Biochemist: The starting design is an 86-residue minibinder against an HTH asnC-type domain-containing protein.

Target: MHVFDEFDHRLIAALREDGRAPVSKLAAILGVTRATVQKRLDRLLESGAVLGFTVRFRQDHDGSAIRAIMMVEVTGRSTTAVIKQLRGMPELHSLHTTNGTWDLIAEIHAPSLSDFDRVLREVRTIDGVLNSETSIMLSSV

Starting binder: SIRPDRIRIRDKNGRLLATLVLPIPPGPEAEPEGSIELTLNEVPDPADKARLGRILLLILDRYGRDYPAYRAQVEAAKARVRRWLQ

Backbone model:
Amino acid sequence: MHVFDEFDHRLIAALREDGRAPVSKLAAILGVTRATVQKRLDRLLESGAVLGFTVRFRQDHDGSAIRAIMMVEVTGRSTTAVIKQLRGMPELHSLHTTNGTWDLIAEIHAPSLSDFDRVLREVRTIDGVLNSETSIMLSSV
Amino acid sequence: SIRPDRIRIRDKNGRLLATLVLPIPPGPEAEPEGSIELTLNEVPDPADKARLGRILLLILDRYGRDYPAYRAQVEAAKARVRRWLQ
């Protein structure tokens, strides 16, 4: 496993800001030569420490995508089994354990309302789920 | 027994705009053992109101297809949403 040093963190931060930054700009920001930047970046990509570059689109611009927070109460001896089933759902962007009335919190990213509705139906049929409550975010931006 | 499904819809600031409670019967042909509950709050932003209405109508429509015994309640709830949108 690659361990990021301070230079790696700075290089990655600059690339998060501008993934198309030329090597000469990165070198100036980081206070090193272009050769140093290129060698370090090649090492990060080759080792798999940096997985790659991609583009992001504003996917919810047309209003079809649904983002929601789902809270789940689970019978005490079923939590591990319920977590396993929930992790099998690709629309669950994150899943966390919590303290208090609710046992689990999931962030749902569904590409459509139809997919979102299917996720809700699947969760409520999981053996061990006692109760659920879902808050849909109406963010227009 | 499956508990009712509760859906809360909030704006970007966390303000509660609507609550929809859908009874989940043991099977699609079971007699209704509860009611659809729908609460619609004031929604100042017209774009948020329109999106909220679309979300509610689509969820209700799918629920009515999954549970035909609730169809009368579904149509009543959809009518409430449509009137609230006007």

How does it sit on the target?

Structural biologist: Every structure and outcome here is computed, not measured. A binder strand pairs with the backbone of the target strand around Thr134 and Ile136, laying binder Ile7 and Ile9 against target Leu120, Ile136 and Leu138. A binder helix covers more of that hydrophobic surface and reaches the target's charged Asp117 and Arg121. Each trial mutates the binder and is compared with the parent sequence, meaning the best design so far.

Biochemist: In the first trial, lysine in place of Leu52 would impair recognition. True?

Structural biologist: True, predicted recognition is impaired. Leu52, on the binder helix, rests against target Leu138. With lysine, the binder cannot be placed reliably, so a penalty for putting charge beside a hydrophobic patch is only an inference.

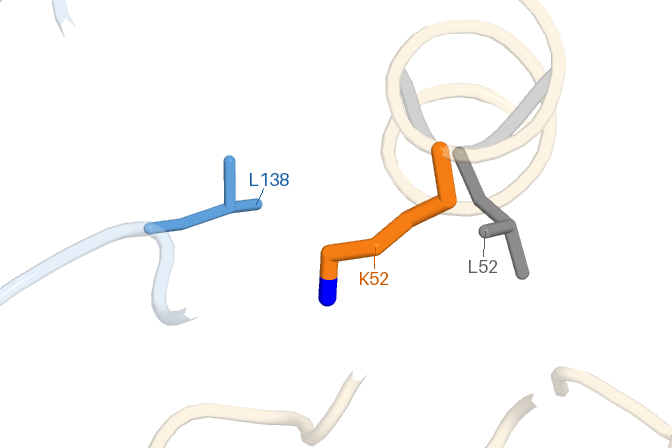
Lysine (orange) in place of binder Leu52 (gray), with target Leu138 in blue. The close-ups each come from a single predicted structure, whose polar contacts are dashed; the discussion ignores those that don't recur across predictions.

Biochemist: Briefly, how does phenylalanine in place of Asp48 change binding?

Structural biologist: It leaves predicted binding about as is. This helix aspartate lies against target Leu138, whereas the ring only grazes Leu138 and Ser139, probably burying too little surface to help.

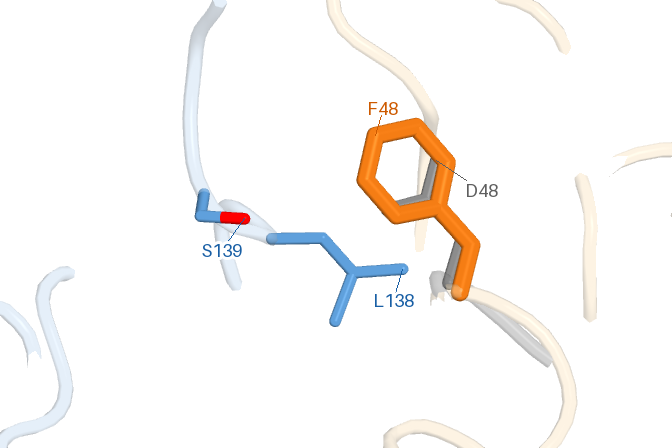
Phenylalanine in place of binder Asp48, with target Leu138 and Ser139.

Biochemist: Do glutamine in place of Arg8 and tyrosine in place of Asp66 together damage binding?

Structural biologist: They don't; modelled binding is stable. On the strand, glutamine trades a salt bridge with target Glu133 for hydrogen bonds to Glu133 and Ser135. On the helix, tyrosine leans on target Arg121, replacing another salt bridge. Gains may offset losses.

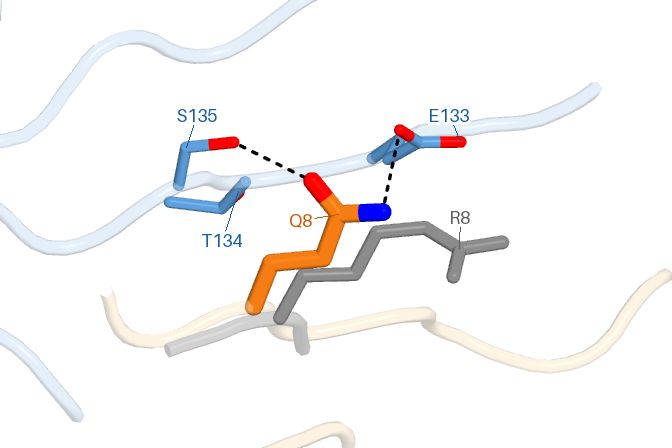
Glutamine in place of binder Arg8, with target Glu133, Thr134 and Ser135.

Biochemist: Could leucines in place of Arg3 and Asp5 give a tighter hold?

Structural biologist: No, the predicted hold stays similar. Binder Leu3, in a loop, leaves target Leu130, stays against Asn131 and gains a backbone hydrogen bond with Arg124. Binder Leu5 gives up the salt bridge to target Arg124 and merely brushes Ser132.

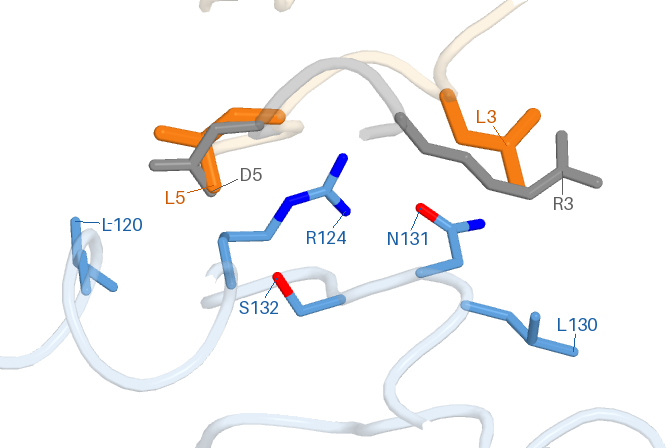
Leucines in place of binder Arg3 and Asp5, with target Arg124, Leu130, Asn131 and Ser132.

Biochemist: So if I introduce valine in place of Ile7 and glutamate in place of Asp11, does binding go down?

Structural biologist: Yes, it is predicted to drop. Binder Ile7 nestles against target Leu120 and Ile136, while binder Asp11, in a loop, has no consistent partner. The shorter valine may underfill that hydrophobic site, but there is no dependable pose, and either mutation could be responsible.

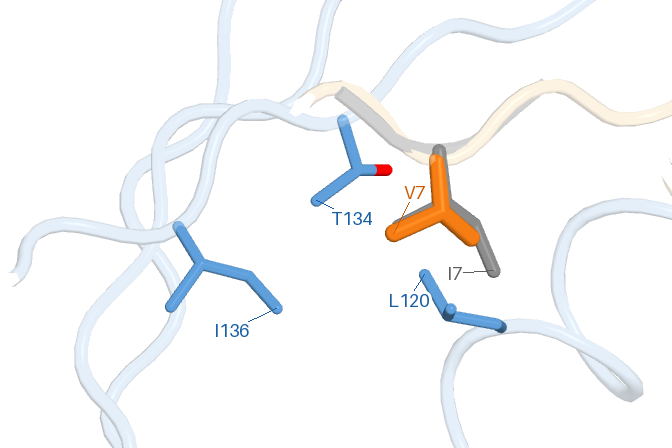
Valine in place of binder Ile7, with target Leu120, Thr134 and Ile136.

Biochemist: Arginine in place of Pro4, with phenylalanine in place of Arg10, would impair recognition. True?

Structural biologist: Not true; predicted recognition improves greatly, and this becomes the parent sequence. Proline, which lacks a backbone NH, hardly reaches target Asn131. Arginine's backbone bonds to target Asn131 and Ser132, extending the strand pairing. Phenylalanine keeps the backbone bonds to target Ile136 and Leu138, and swaps a hydrogen bond to Ser135 for packing against Ser135 and Met137. Binder Arg6 also gains a backbone bond to target Ser132 and a salt bridge to Glu133. Longer pairing and added packing may both help, but the trial doesn't separate them.

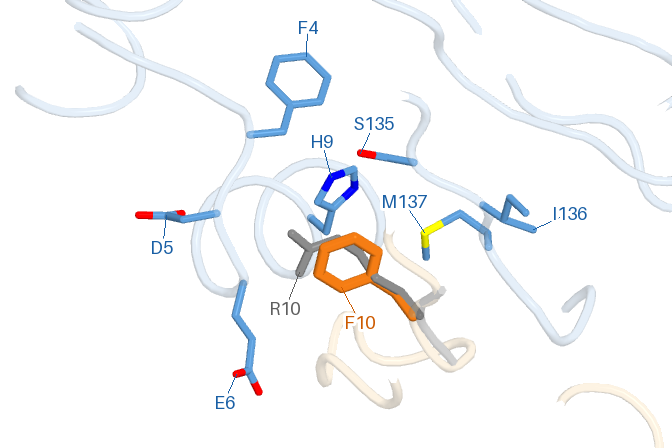
Phenylalanine in place of binder Arg10, the old binder overlaid on the new pose, with target residues including Ser135, Ile136 and Met137.

Biochemist: What does aspartate in place of Arg62 do to binding?

Structural biologist: It leaves computed binding much the same. This helix arginine forms a salt bridge with target Asp117 but sits near the like-charged Arg121. Aspartate reverses the arrangement, so either charge apparently meets both attraction and repulsion.

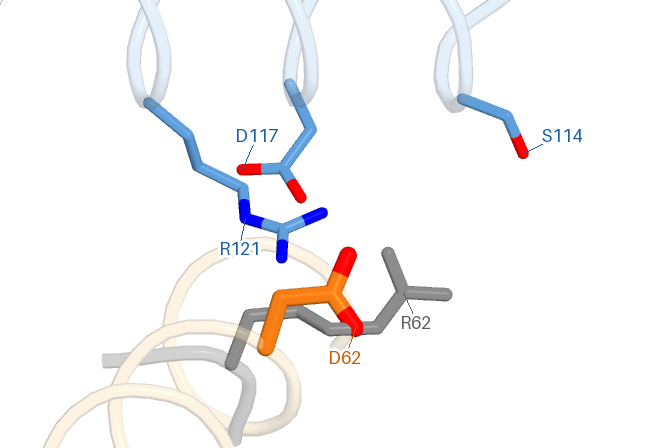
Aspartate in place of binder Arg62, with target Ser114, Asp117 and Arg121.

Biochemist: Assess whether tryptophan in place of Leu52 damages binding.

Structural biologist: It does; predicted binding suffers. In this parent sequence, the leucine only skims target Leu138. Tryptophan presses against Ile136 and Leu138, but binder Ile9 loses its own contact with target Leu138. The bulky ring may be crowding out a useful neighbour.

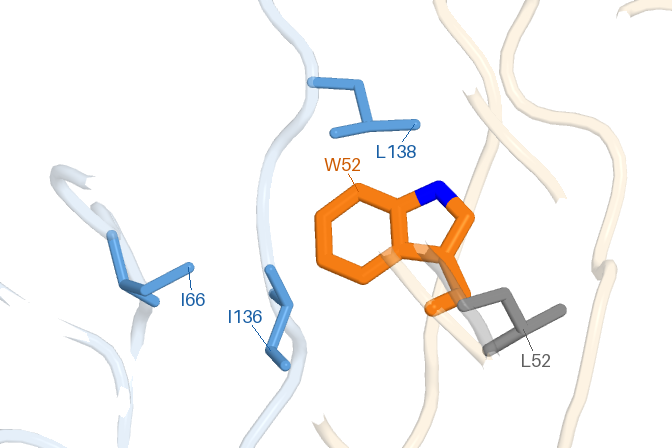
Tryptophan in place of binder Leu52, with target Ile66, Ile136 and Leu138.

Biochemist: Could asparagine in place of Arg6 and tyrosine in place of Arg8 tighten the hold?

Structural biologist: No, the modelled hold is far looser. Backbone pairing survives and both new side chains still touch target Glu133, but the arginines' salt bridges to it vanish. Since glutamine at binder position 8 is tolerated in an earlier trial, the cost may come from removing both positive charges, or from the particular replacements.

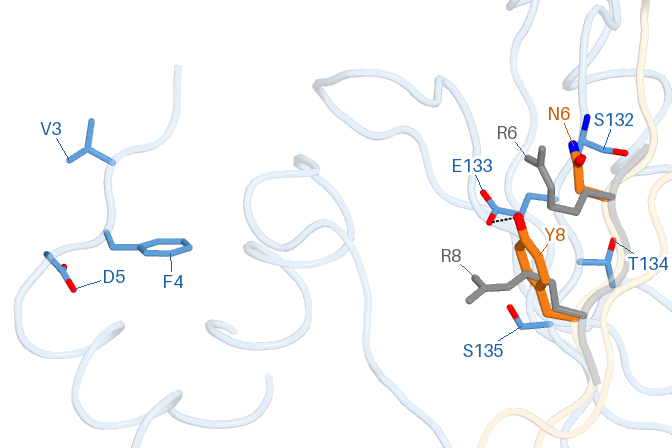
Asparagine in place of binder Arg6 and tyrosine in place of Arg8, with target residues including Ser132, Glu133, Thr134 and Ser135.

Biochemist: If I put asparagine in place of Arg4 and leucine in place of Ile7, does binding go down?

Structural biologist: No, it is predicted to hold steady. Asparagine keeps the backbone bonds to target Asn131 and Ser132, suggesting that this position works through its main chain. Leucine preserves hydrophobic contact with target Leu120 and adds Thr134.

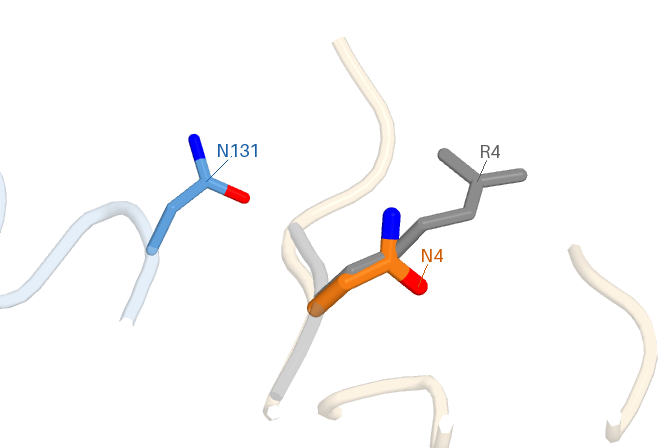
Asparagine in place of binder Arg4, with target Asn131.

Biochemist: Phenylalanine in place of Ile9 would impair recognition. True?

Structural biologist: True, predicted recognition is severely impaired. Isoleucine spans target Ile136 and Leu138, while the ring keeps only Ile136. Binder Asp48 and Arg51 also come off target Leu138, and binder Arg6 loses its salt bridge to target Glu133. Shape seems to matter here as well as hydrophobicity.

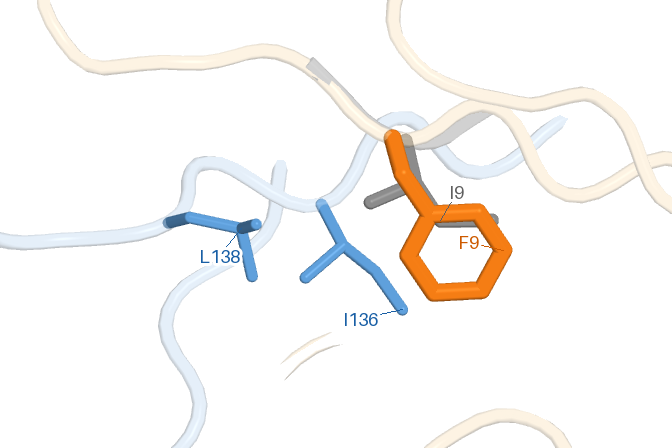
Phenylalanine in place of binder Ile9, with target Ile136 and Leu138.

Biochemist: How does methionine in place of Leu52 change binding?

Structural biologist: It boosts predicted binding and joins the parent sequence. Leucine grazes target Leu138 and methionine has no lasting target contact, so the contacts don't explain the gain.

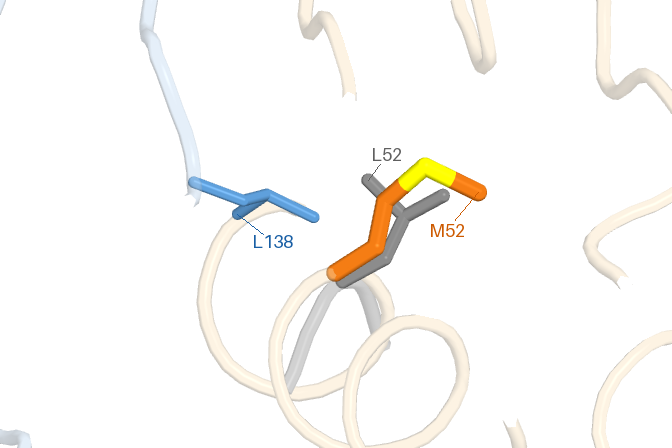
Methionine in place of binder Leu52, with target Leu138.

Biochemist: Does leucine in place of Phe10 damage binding?

Structural biologist: It doesn't; computed binding is stable. Packing against target Ser135 goes, but the backbone bonds to Ile136 and Leu138 remain, so the ring seems dispensable.

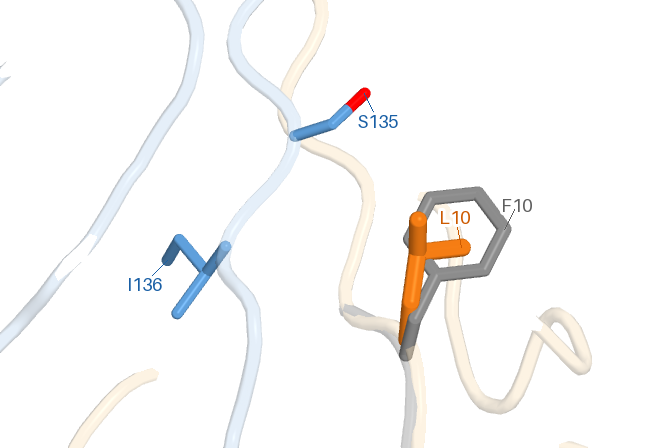
Leucine in place of binder Phe10, with target Ser135 and Ile136.

Biochemist: Could asparagine in place of Arg8 and arginine in place of Ile9 give a tighter hold?

Structural biologist: No, a looser hold is predicted. Asparagine reduces the salt bridge with target Glu133 to a hydrogen bond. Arginine still lies against target Ile136 and Leu138, but brings charge to a hydrophobic patch. Binder Phe10 loses its backbone pairing, suggesting that the strand's end is disturbed.

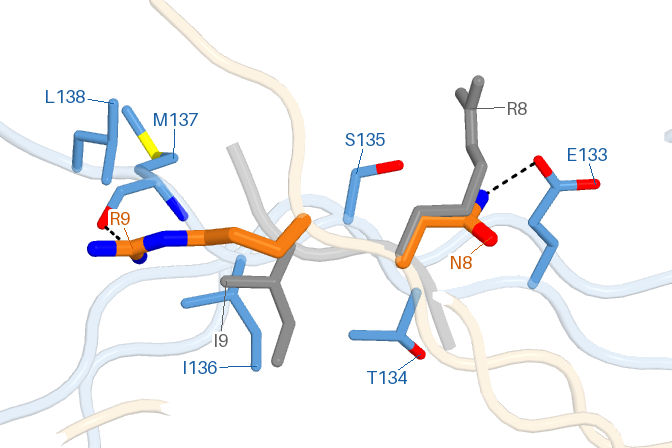
Asparagine in place of binder Arg8 and arginine in place of Ile9, with target Glu133 through Leu138.

Biochemist: With alanine in place of Lys12, does binding go down?

Structural biologist: No, modelled binding holds steady. Either loop residue scarcely reaches target Ser139, so there is probably little to lose.

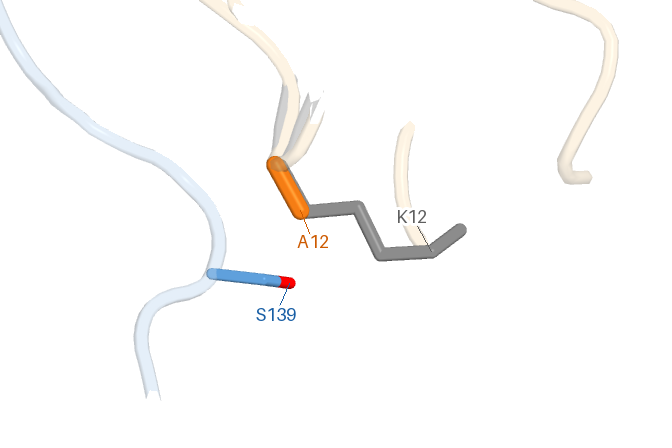
Alanine in place of binder Lys12, with target Ser139.

Biochemist: Glutamine in place of Asp66 would impair recognition. True?

Structural biologist: Not true; predicted recognition improves, and the mutation is carried forward. Aspartate here only brushes target Arg121. Glutamine rests against it and hydrogen-bonds to its backbone and to target Arg124, while binder Ile59 meets target Leu120. These gains apparently outweigh binder Arg62 losing its bonds to target Ser114 and Asp117.

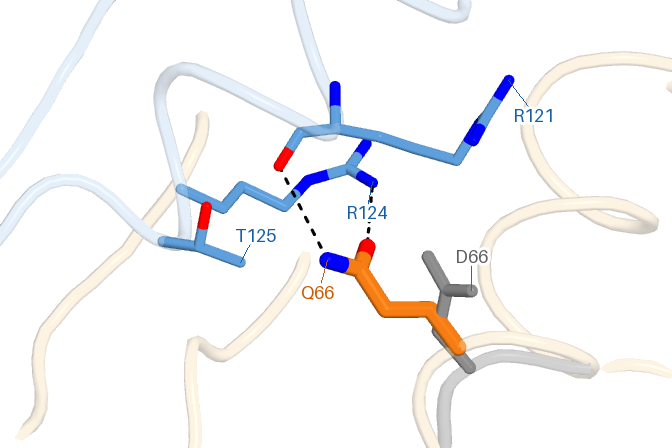
Glutamine in place of binder Asp66, with target Arg121, Arg124 and Thr125.

Biochemist: How does glutamate in place of Asp5 affect binding?

Structural biologist: It leaves predicted binding about as is. Glutamate loses the hydrogen bond to target Ser132 and the packing against Arg124, but keeps the salt bridge to that arginine.

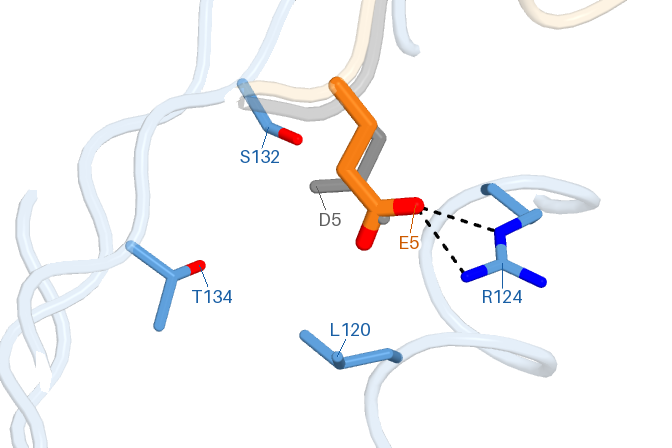
Glutamate in place of binder Asp5, with target Leu120, Arg124, Ser132 and Thr134.

Biochemist: Does glutamate in place of Asp5 damage binding alongside aspartate in place of Arg62?

Structural biologist: It doesn't; predicted binding is stable. Glutamate still pairs with target Arg124, while aspartate again gains a salt bridge to target Arg121 at the price of sitting near the like-charged Asp117.

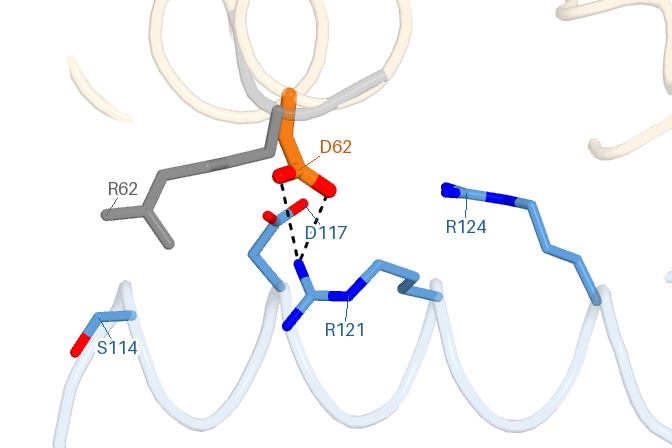
Aspartate in place of binder Arg62, with target Ser114, Asp117, Arg121 and Arg124.

Biochemist: Which variant ranks best overall?

Structural biologist: The binder with Arg4, Phe10, Met52 and Gln66, which has a confidently modelled interface and is predicted to bind far better than the start.

Its sequence: SIRRDRIRIFDKNGRLLATLVLPIPPGPEAEPEGSIELTLNEVPDPADKARMGRILLLILDRYGRQYPAYRAQVEAAKARVRRWLQ

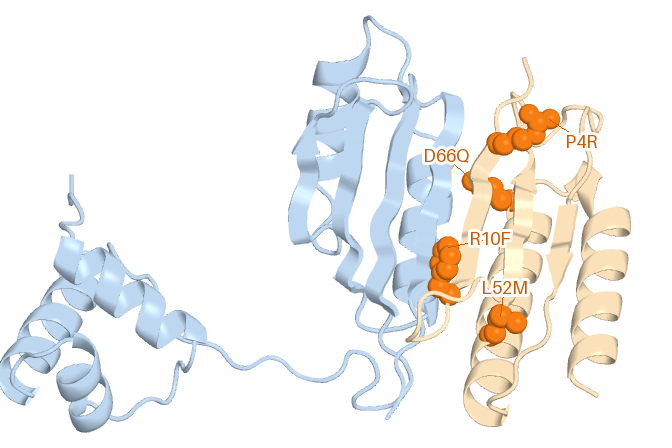
The final complex, target pale blue and binder pale orange, with side chains that differ from the start as orange spheres.

Biochemist: So what does this target want from a binder?

Structural biologist: The predictions favor a strand paired from binder position 4 to 10, with a backbone NH at 4 and phenylalanine or leucine at 10. They favor isoleucine or leucine at 7 and isoleucine at 9 against target Leu120, Ile136 and Leu138, with positive charge from 6 or 8 facing target Glu133. On the binder helix, they prefer methionine at 52 and glutamine at 66, the latter beside target Arg121 and Arg124, while 48 and 62 are tolerant. They argue against lysine or tryptophan at 52, phenylalanine and probably arginine at 9, and replacing the arginines at 6 and 8 together.